Q: The target is a DUF3870 domain-containing protein from Bacillaceae.

Target sequence: MYADHHHTVSIVDFERVNDKSVFVEVAGYDAEKGREFEGIVKFLDGMLYGDLVHNQRSTLSSSCRSLVRSKLLNDYQEGKFN

Starting antibody Fv: VH: EVQLVESGGGLVQPGGSLRLSCAASEFTFKKEDMSWVRQAPGKGLEWVSVISGSRNIYYADSVKGRFTISRDNSKNTLYLQMNSLRAEDTGVYYCARLRYLALHYWGQGTLVTVSS VL: DIQMTQSPSSLSASVGDRVTITCQASQDIFDFLNWYQQKPGKAPKLLIFDTENLYTGVPSRFSASGSGTDFTFTISSLQPEDIATYYCHQSSIQQGTFGQGTRLEIK

All structures and binding effects here are computed, and none is measured.

The first step, numbering each chain sequentially, is H:p.Asp33Ile + H:p.Ser52Arg + H:p.Arg99Tyr. In the model, does it tighten or loosen the complex?

A: It loosens the modelled complex. Each heavy-chain CDR changes, but neither the start nor the variant has a reliable placement on the target, so contacts cannot explain the result. The start remains the running best.

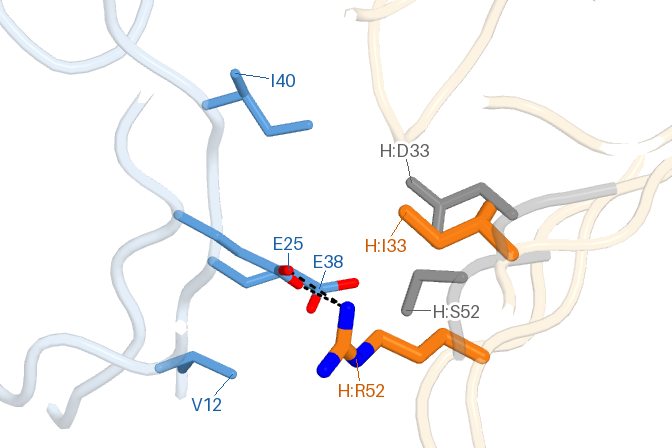
H:p.Ser52Arg and H:p.Asp33Ile, with old side chains gray, new ones orange, and target residues including Glu25, Glu38 and Ile40 blue. In every panel, a dashed line is a polar contact in that particular model; the discussion ignores those that don't recur across predictions.

Q: Assume L:p.Phe49Ile + L:p.Asp50Thr + L:p.Asn53Gly is introduced. Is binding predicted to drop?

A: Yes, it is predicted to drop. CDR-L2 and the adjoining framework give up a ring, a charge and an amide. With the binding geometry unsettled, the cause is unclear.

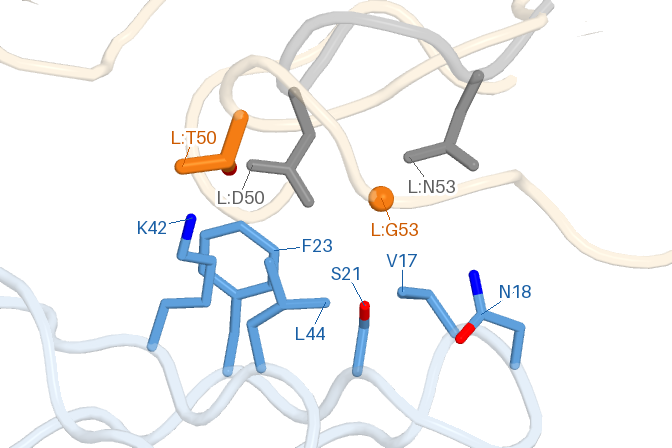
L:p.Asp50Thr and L:p.Asn53Gly, with target Asn18, Ser21, Phe23 and Lys42.

Q: Which direction does predicted affinity move with H:p.Tyr58Asp + L:p.Phe30Asn + L:p.Asp50Phe?

A: Downward. Aromatic positions in CDR-H2 and CDR-L1 turn small and polar while CDR-L2 gains a ring, and no trustworthy interface emerges to interpret.

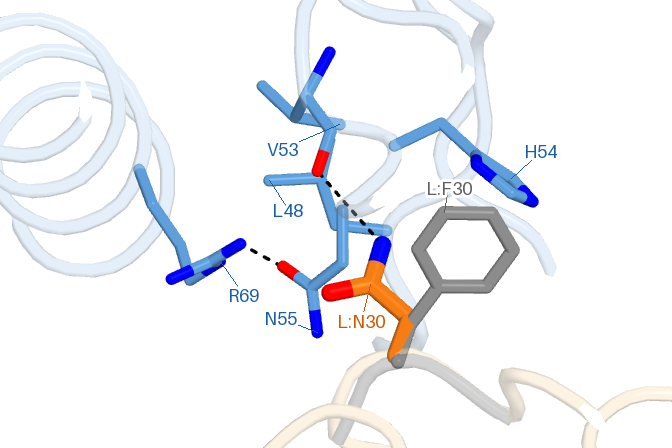
L:p.Phe30Asn in overlay, with target Val53, His54 and Asn55.

Q: Would a variant carrying H:p.Tyr100Asp + H:p.Leu101Trp + L:p.Ile29Ser + L:p.Phe30Trp beat the running best?

A: Probably not; it is predicted to fall short. CDR-H3 and CDR-L1 change together and the placement stays uncertain, so no single mutation can be blamed.

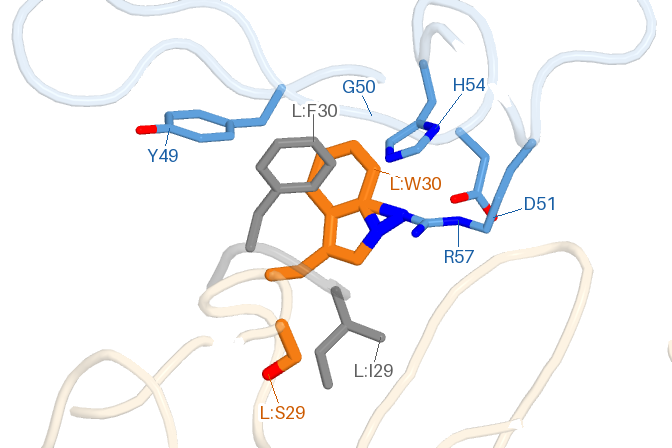
L:p.Phe30Trp and L:p.Ile29Ser, with target Tyr49, His54 and Arg57.

Q: Could L:p.Ile93Glu give the binder a tighter hold?

A: No, the predicted hold is looser. A hydrophobic CDR-L3 side chain becomes an acid, though there are no dependable contacts to show why that hurts.

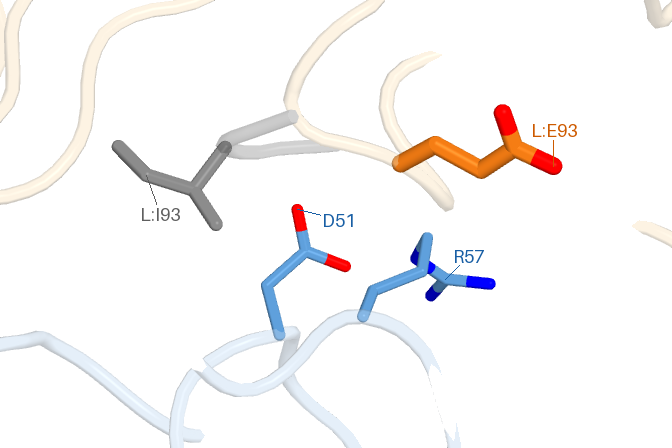
L:p.Ile93Glu in overlay, with target Asp51 and Arg57.

Q: How does H:p.Tyr100Phe alter the interaction with the target?

A: The predicted interaction is enhanced, and this becomes the running best. The antibody now takes a defined position, with H:Phe100 of CDR-H3 against target Glu15, Val17 and Phe23. Only a hydroxyl is removed, which suggests that this largely hydrophobic strand surface prefers a ring with no polar group to bury.

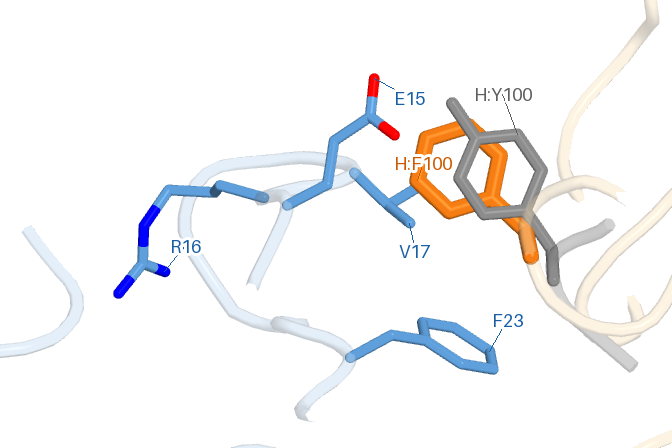
H:p.Tyr100Phe, with target Glu15, Val17 and Phe23.

Q: On that background, does L:p.Ile93Gln tighten or loosen the modelled complex?

A: It loosens it. L:Ile93 rests against target Glu38, Gly39 and Ile40, and with glutamine the placement becomes uncertain again. Losing nonpolar contact with target Ile40 may be costly in this arrangement.

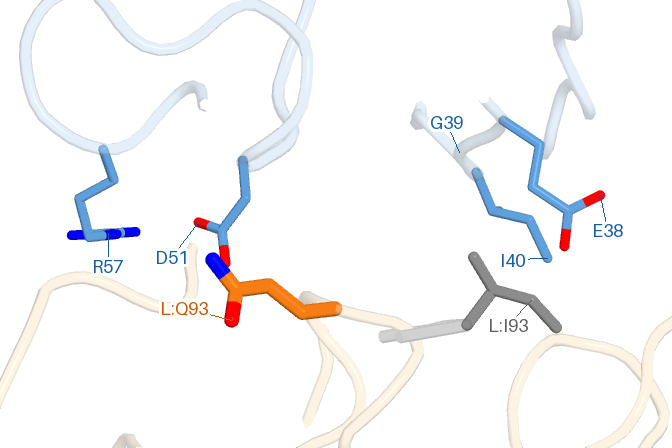
L:p.Ile93Gln in overlay, with target Glu38, Gly39 and Ile40.

Q: Suppose the next step is H:p.Ser52Ile + H:p.Leu101Arg + L:p.Phe30Gly + L:p.Asp50Glu. Is binding predicted to drop?

A: Yes, a drop is predicted. In the running best, H:Ser52 hydrogen-bonds to target Glu38, H:Leu101 covers target Phe23 and Ile40, and L:Phe30 lies against target Tyr49 and the following loop. L:Asp50 forms a salt bridge with target Lys42 and a hydrogen bond with target Ser21. The variant cannot be placed reliably, and the four effects cannot be separated.

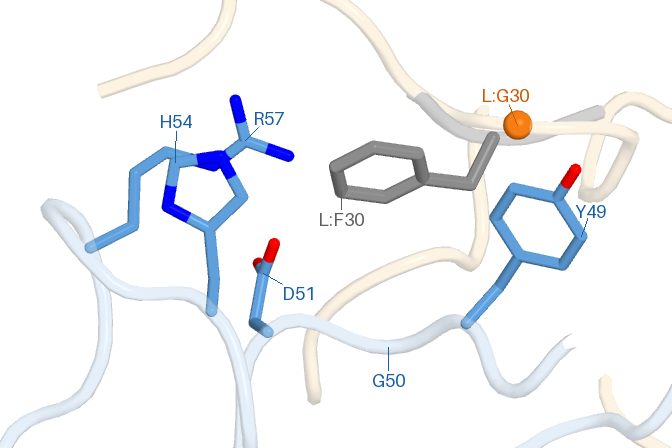
L:p.Phe30Gly in overlay, with target Tyr49, His54 and Arg57.

Q: Which way does computed affinity move with L:p.Ile29Tyr?

A: Downward. L:Ile29 in CDR-L1 only grazes target Arg57, yet tyrosine leaves the complex poorly defined. So small a contact explains little; the larger ring may disturb the antibody loop.

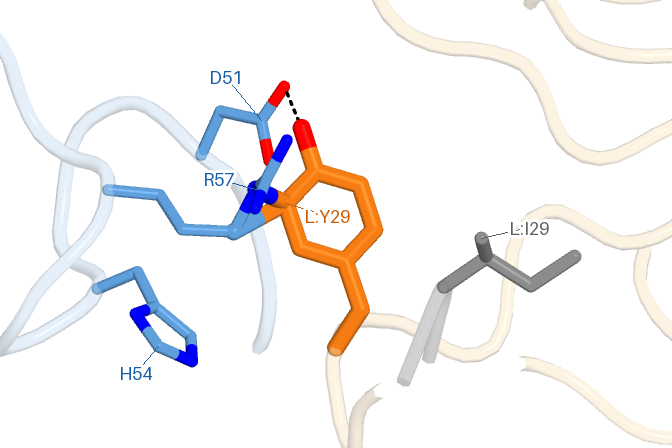
L:p.Ile29Tyr, with target Asp51, His54 and Arg57.

Q: If built, would H:p.Ser52Gly + H:p.Ser54Gln + H:p.Tyr58Ile outbind the running best?

A: Probably not; it is expected to bind less well. All three original CDR-H2 residues meet target Glu38, the serines through hydrogen bonds and the tyrosine through packing. Replacing them together plausibly releases that glutamate, and no convincing binding geometry remains.

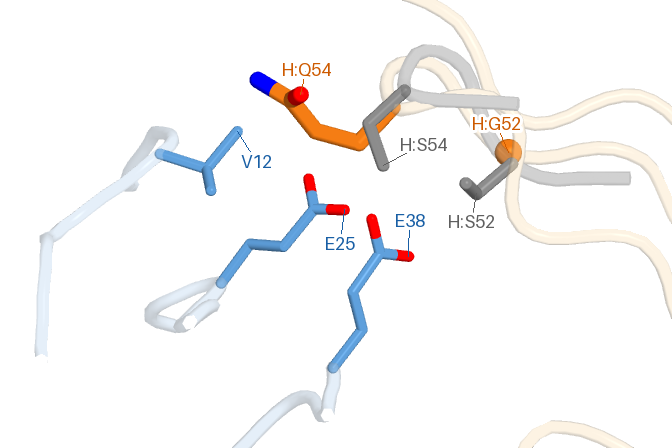
H:p.Ser54Gln and H:p.Ser52Gly, with target Val12, Glu25 and Glu38.

Q: Could H:p.Ser52Tyr + H:p.Phe100Asn + L:p.Phe49Gln tighten the hold?

A: No, the modelled hold is looser. H:Phe100 and framework residue L:Phe49 both touch target Val17, and amides probably cover that hydrophobic spot poorly. The serine bonded to target Glu38 also changes, and the variant's position is uncertain, so this remains an inference.

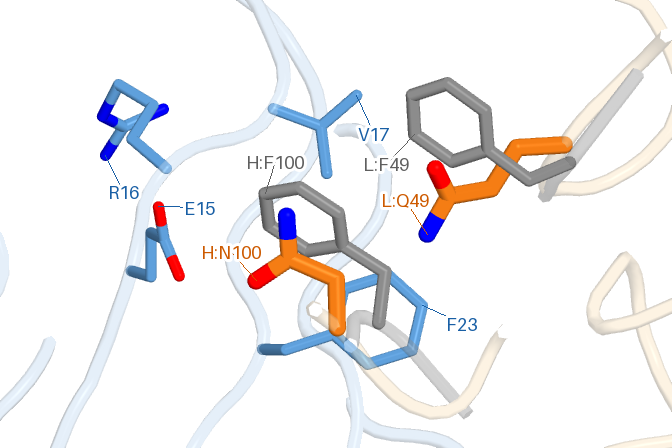
H:p.Phe100Asn and L:p.Phe49Gln in overlay, with target Glu15, Val17 and Phe23.

Q: What does H:p.Tyr58Asn + L:p.Ile29Leu + L:p.Asp31Asn do to the interaction?

A: It enhances the predicted interaction, and all three mutations join the running best. L:Asn31 leans on target Leu44, whereas the aspartate made a backbone hydrogen bond to target Lys42. H:Asn58 and L:Leu29 have no lasting target contact, giving up their predecessors' contacts with target Glu38 and Arg57.

The antibody also shifts. L:Ile93 reaches target Arg57, and the L:Gln94 backbone bonds to target Asp51. H:Ser52 and H:Ser54 lose their earlier hydrogen bonds to target Glu38, but H:Asp33 no longer sits near the like charge of target Glu25. That relief may help, though no one mutation can be credited.

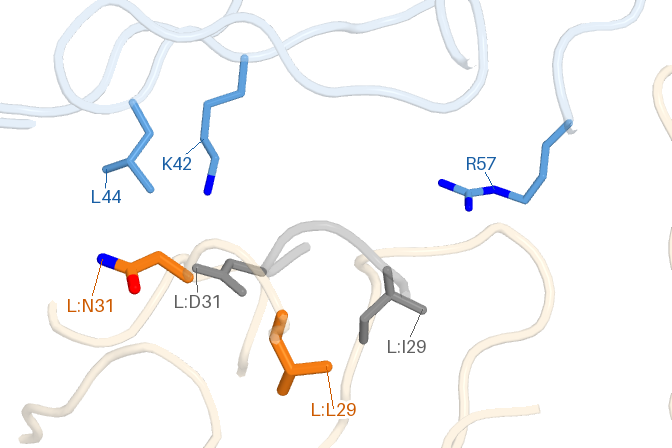
L:p.Asp31Asn and L:p.Ile29Leu, with target Lys42, Leu44 and Arg57.

Q: In the model, does L:p.Leu29Tyr tighten or loosen this complex?

A: It loosens the modelled complex greatly. Unlike leucine, the tyrosine engages the target, hydrogen-bonding to Asp51 and touching Arg57. But the antibody moves, losing the L:Phe30 backbone bond to target Lys42 and the contacts of L:Asn31 with target Leu44 and L:Ile93 with target Arg57. The gains apparently fail to repay those losses.

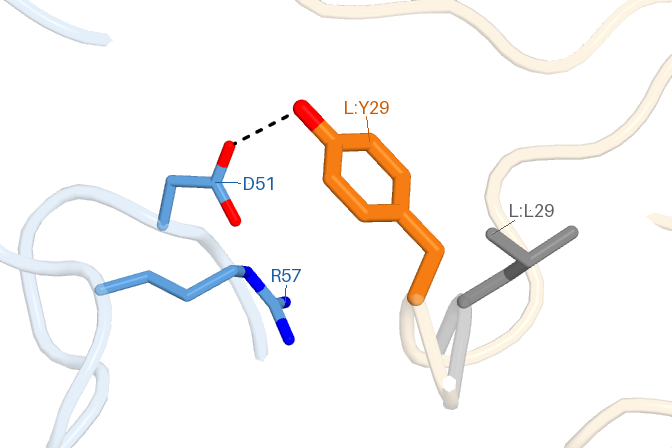
L:p.Leu29Tyr in overlay, with target Asp51 and Arg57.

Q: Assume L:p.Phe30Gly is introduced alone. Is binding predicted to drop?

A: Yes, it is predicted to drop. Glycine keeps the backbone hydrogen bond to target Lys42 but has no ring to lay against target Tyr49. That aromatic contact seems to matter, since added packing of H:Leu101 and L:Phe32 against target Phe23 does not compensate.

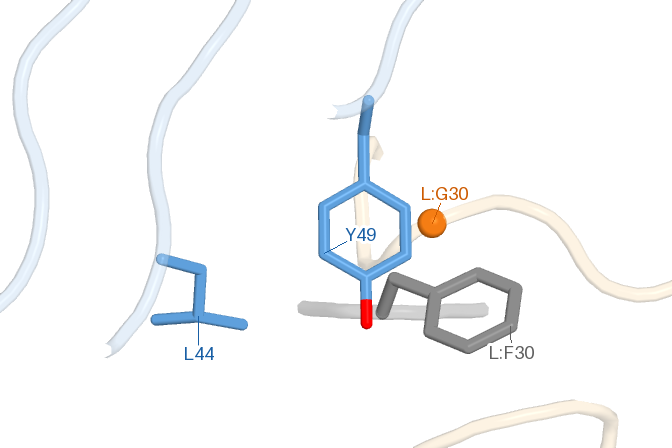
L:p.Phe30Gly, with target Leu44 and Tyr49.

Q: Where does predicted affinity go with H:p.Asp33His + H:p.Ser52Tyr + H:p.Ser54Leu + H:p.Arg55Gly?

A: Sharply upward, making this the running best. Three positions that lacked steady contacts now engage. H:His33 in CDR-H1 hydrogen-bonds to target Glu25, H:Tyr52 lies across target Glu38 and Ile40, and the H:Gly55 backbone bonds to target Glu38. H:Leu54 loses the serine's contact with target Phe37 but still touches target Glu38, bonding to it through its own backbone. Unchanged H:Asn56 gains contact with target Phe37 and hydrogen bonds to target Glu38.

Histidine plausibly suits an acidic neighbour better than aspartate does, and glycine may let CDR-H2 settle against the strand, but the gain belongs to the four together.

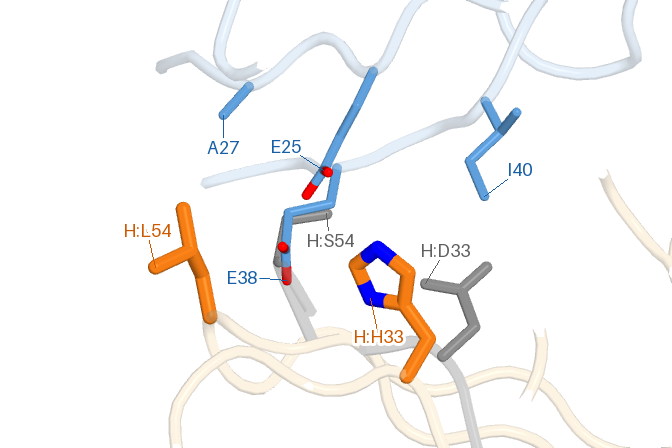
H:p.Ser54Leu and H:p.Asp33His in overlay, with target Glu25, Glu38 and Ile40.

Q: Would H:p.Gly53Thr + L:p.Leu29Tyr + L:p.Ile93Gln beat the running best?

A: Probably not; they are predicted to be about even, so the running best stays. H:Thr53 only brushes target Glu38, as glycine did. L:Tyr29 now meets target Arg57, while L:Gln93 trades contact with that arginine for hydrogen bonds to target Glu38, Ile40 and Asp51. Its CDR-L3 neighbours gain bonds too, but L:Ser92 loses its backbone bond to target Arg57 and H:Asn56 leaves target Phe37. Gains and losses may cancel. Both light-chain replacements fare worse alone in earlier designs, so their effects seem to depend on context.

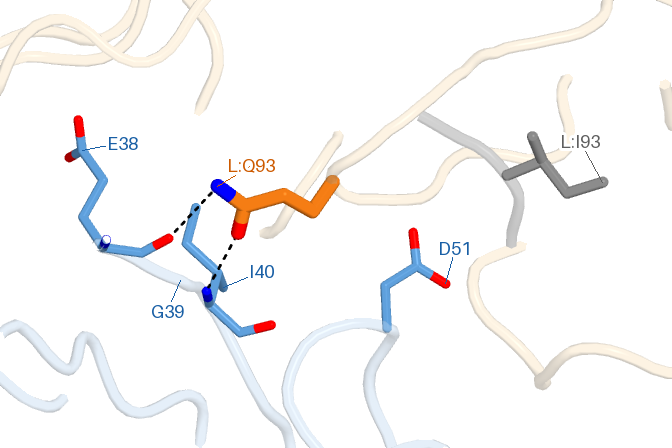
L:p.Ile93Gln in overlay, with target Glu38, Ile40 and Asp51.

Q: Which design is best overall?

A: The one carrying H:p.Asp33His + H:p.Ser52Tyr + H:p.Ser54Leu + H:p.Arg55Gly + H:p.Tyr58Asn + H:p.Tyr100Phe + L:p.Ile29Leu + L:p.Asp31Asn. It is predicted to bind far better than the start, with moderate confidence in its interface.

Its sequence: VH: EVQLVESGGGLVQPGGSLRLSCAASEFTFKKEHMSWVRQAPGKGLEWVSVIYGLGNINYADSVKGRFTISRDNSKNTLYLQMNSLRAEDTGVYYCARLRFLALHYWGQGTLVTVSS VL: DIQMTQSPSSLSASVGDRVTITCQASQDLFNFLNWYQQKPGKAPKLLIFDTENLYTGVPSRFSASGSGTDFTFTISSLQPEDIATYYCHQSSIQQGTFGQGTRLEIK

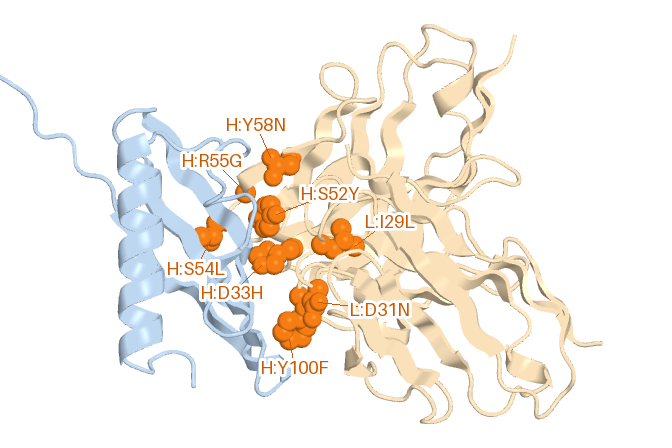
The whole final complex, with the target pale blue, the binder pale orange, and side chains that differ from the start as orange spheres.

Q: What does this target want from a binder?

A: The predictions favor hydrophobic cover for target Val17, Phe23 and Ile40, supplied by H:Phe100, H:Leu101, H:Tyr52, L:Phe32 and L:Phe49, and a ring at L:Phe30 against target Tyr49. Single mutations directly support the phenylalanines at H:100 and L:30.

Around that core, they favor complementary polar partners: H:Arg99 for target Glu15, L:Asp50 for target Lys42, and H:His33 for target Glu25. Backbone hydrogen bonds tie H:Leu54, H:Gly55 and H:Asn56 to target Glu38, and CDR-L3 to target Asp51 and Arg57.

They argue against stripping the ring from L:30 and against introducing tyrosine at L:29 or a polar residue at L:93 in isolation. Small polar residues at H:100 and replacements of L:Asp50 also look unfavorable, though the evidence comes only from combined mutations. A new contact appears worthwhile only when it outweighs what it displaces.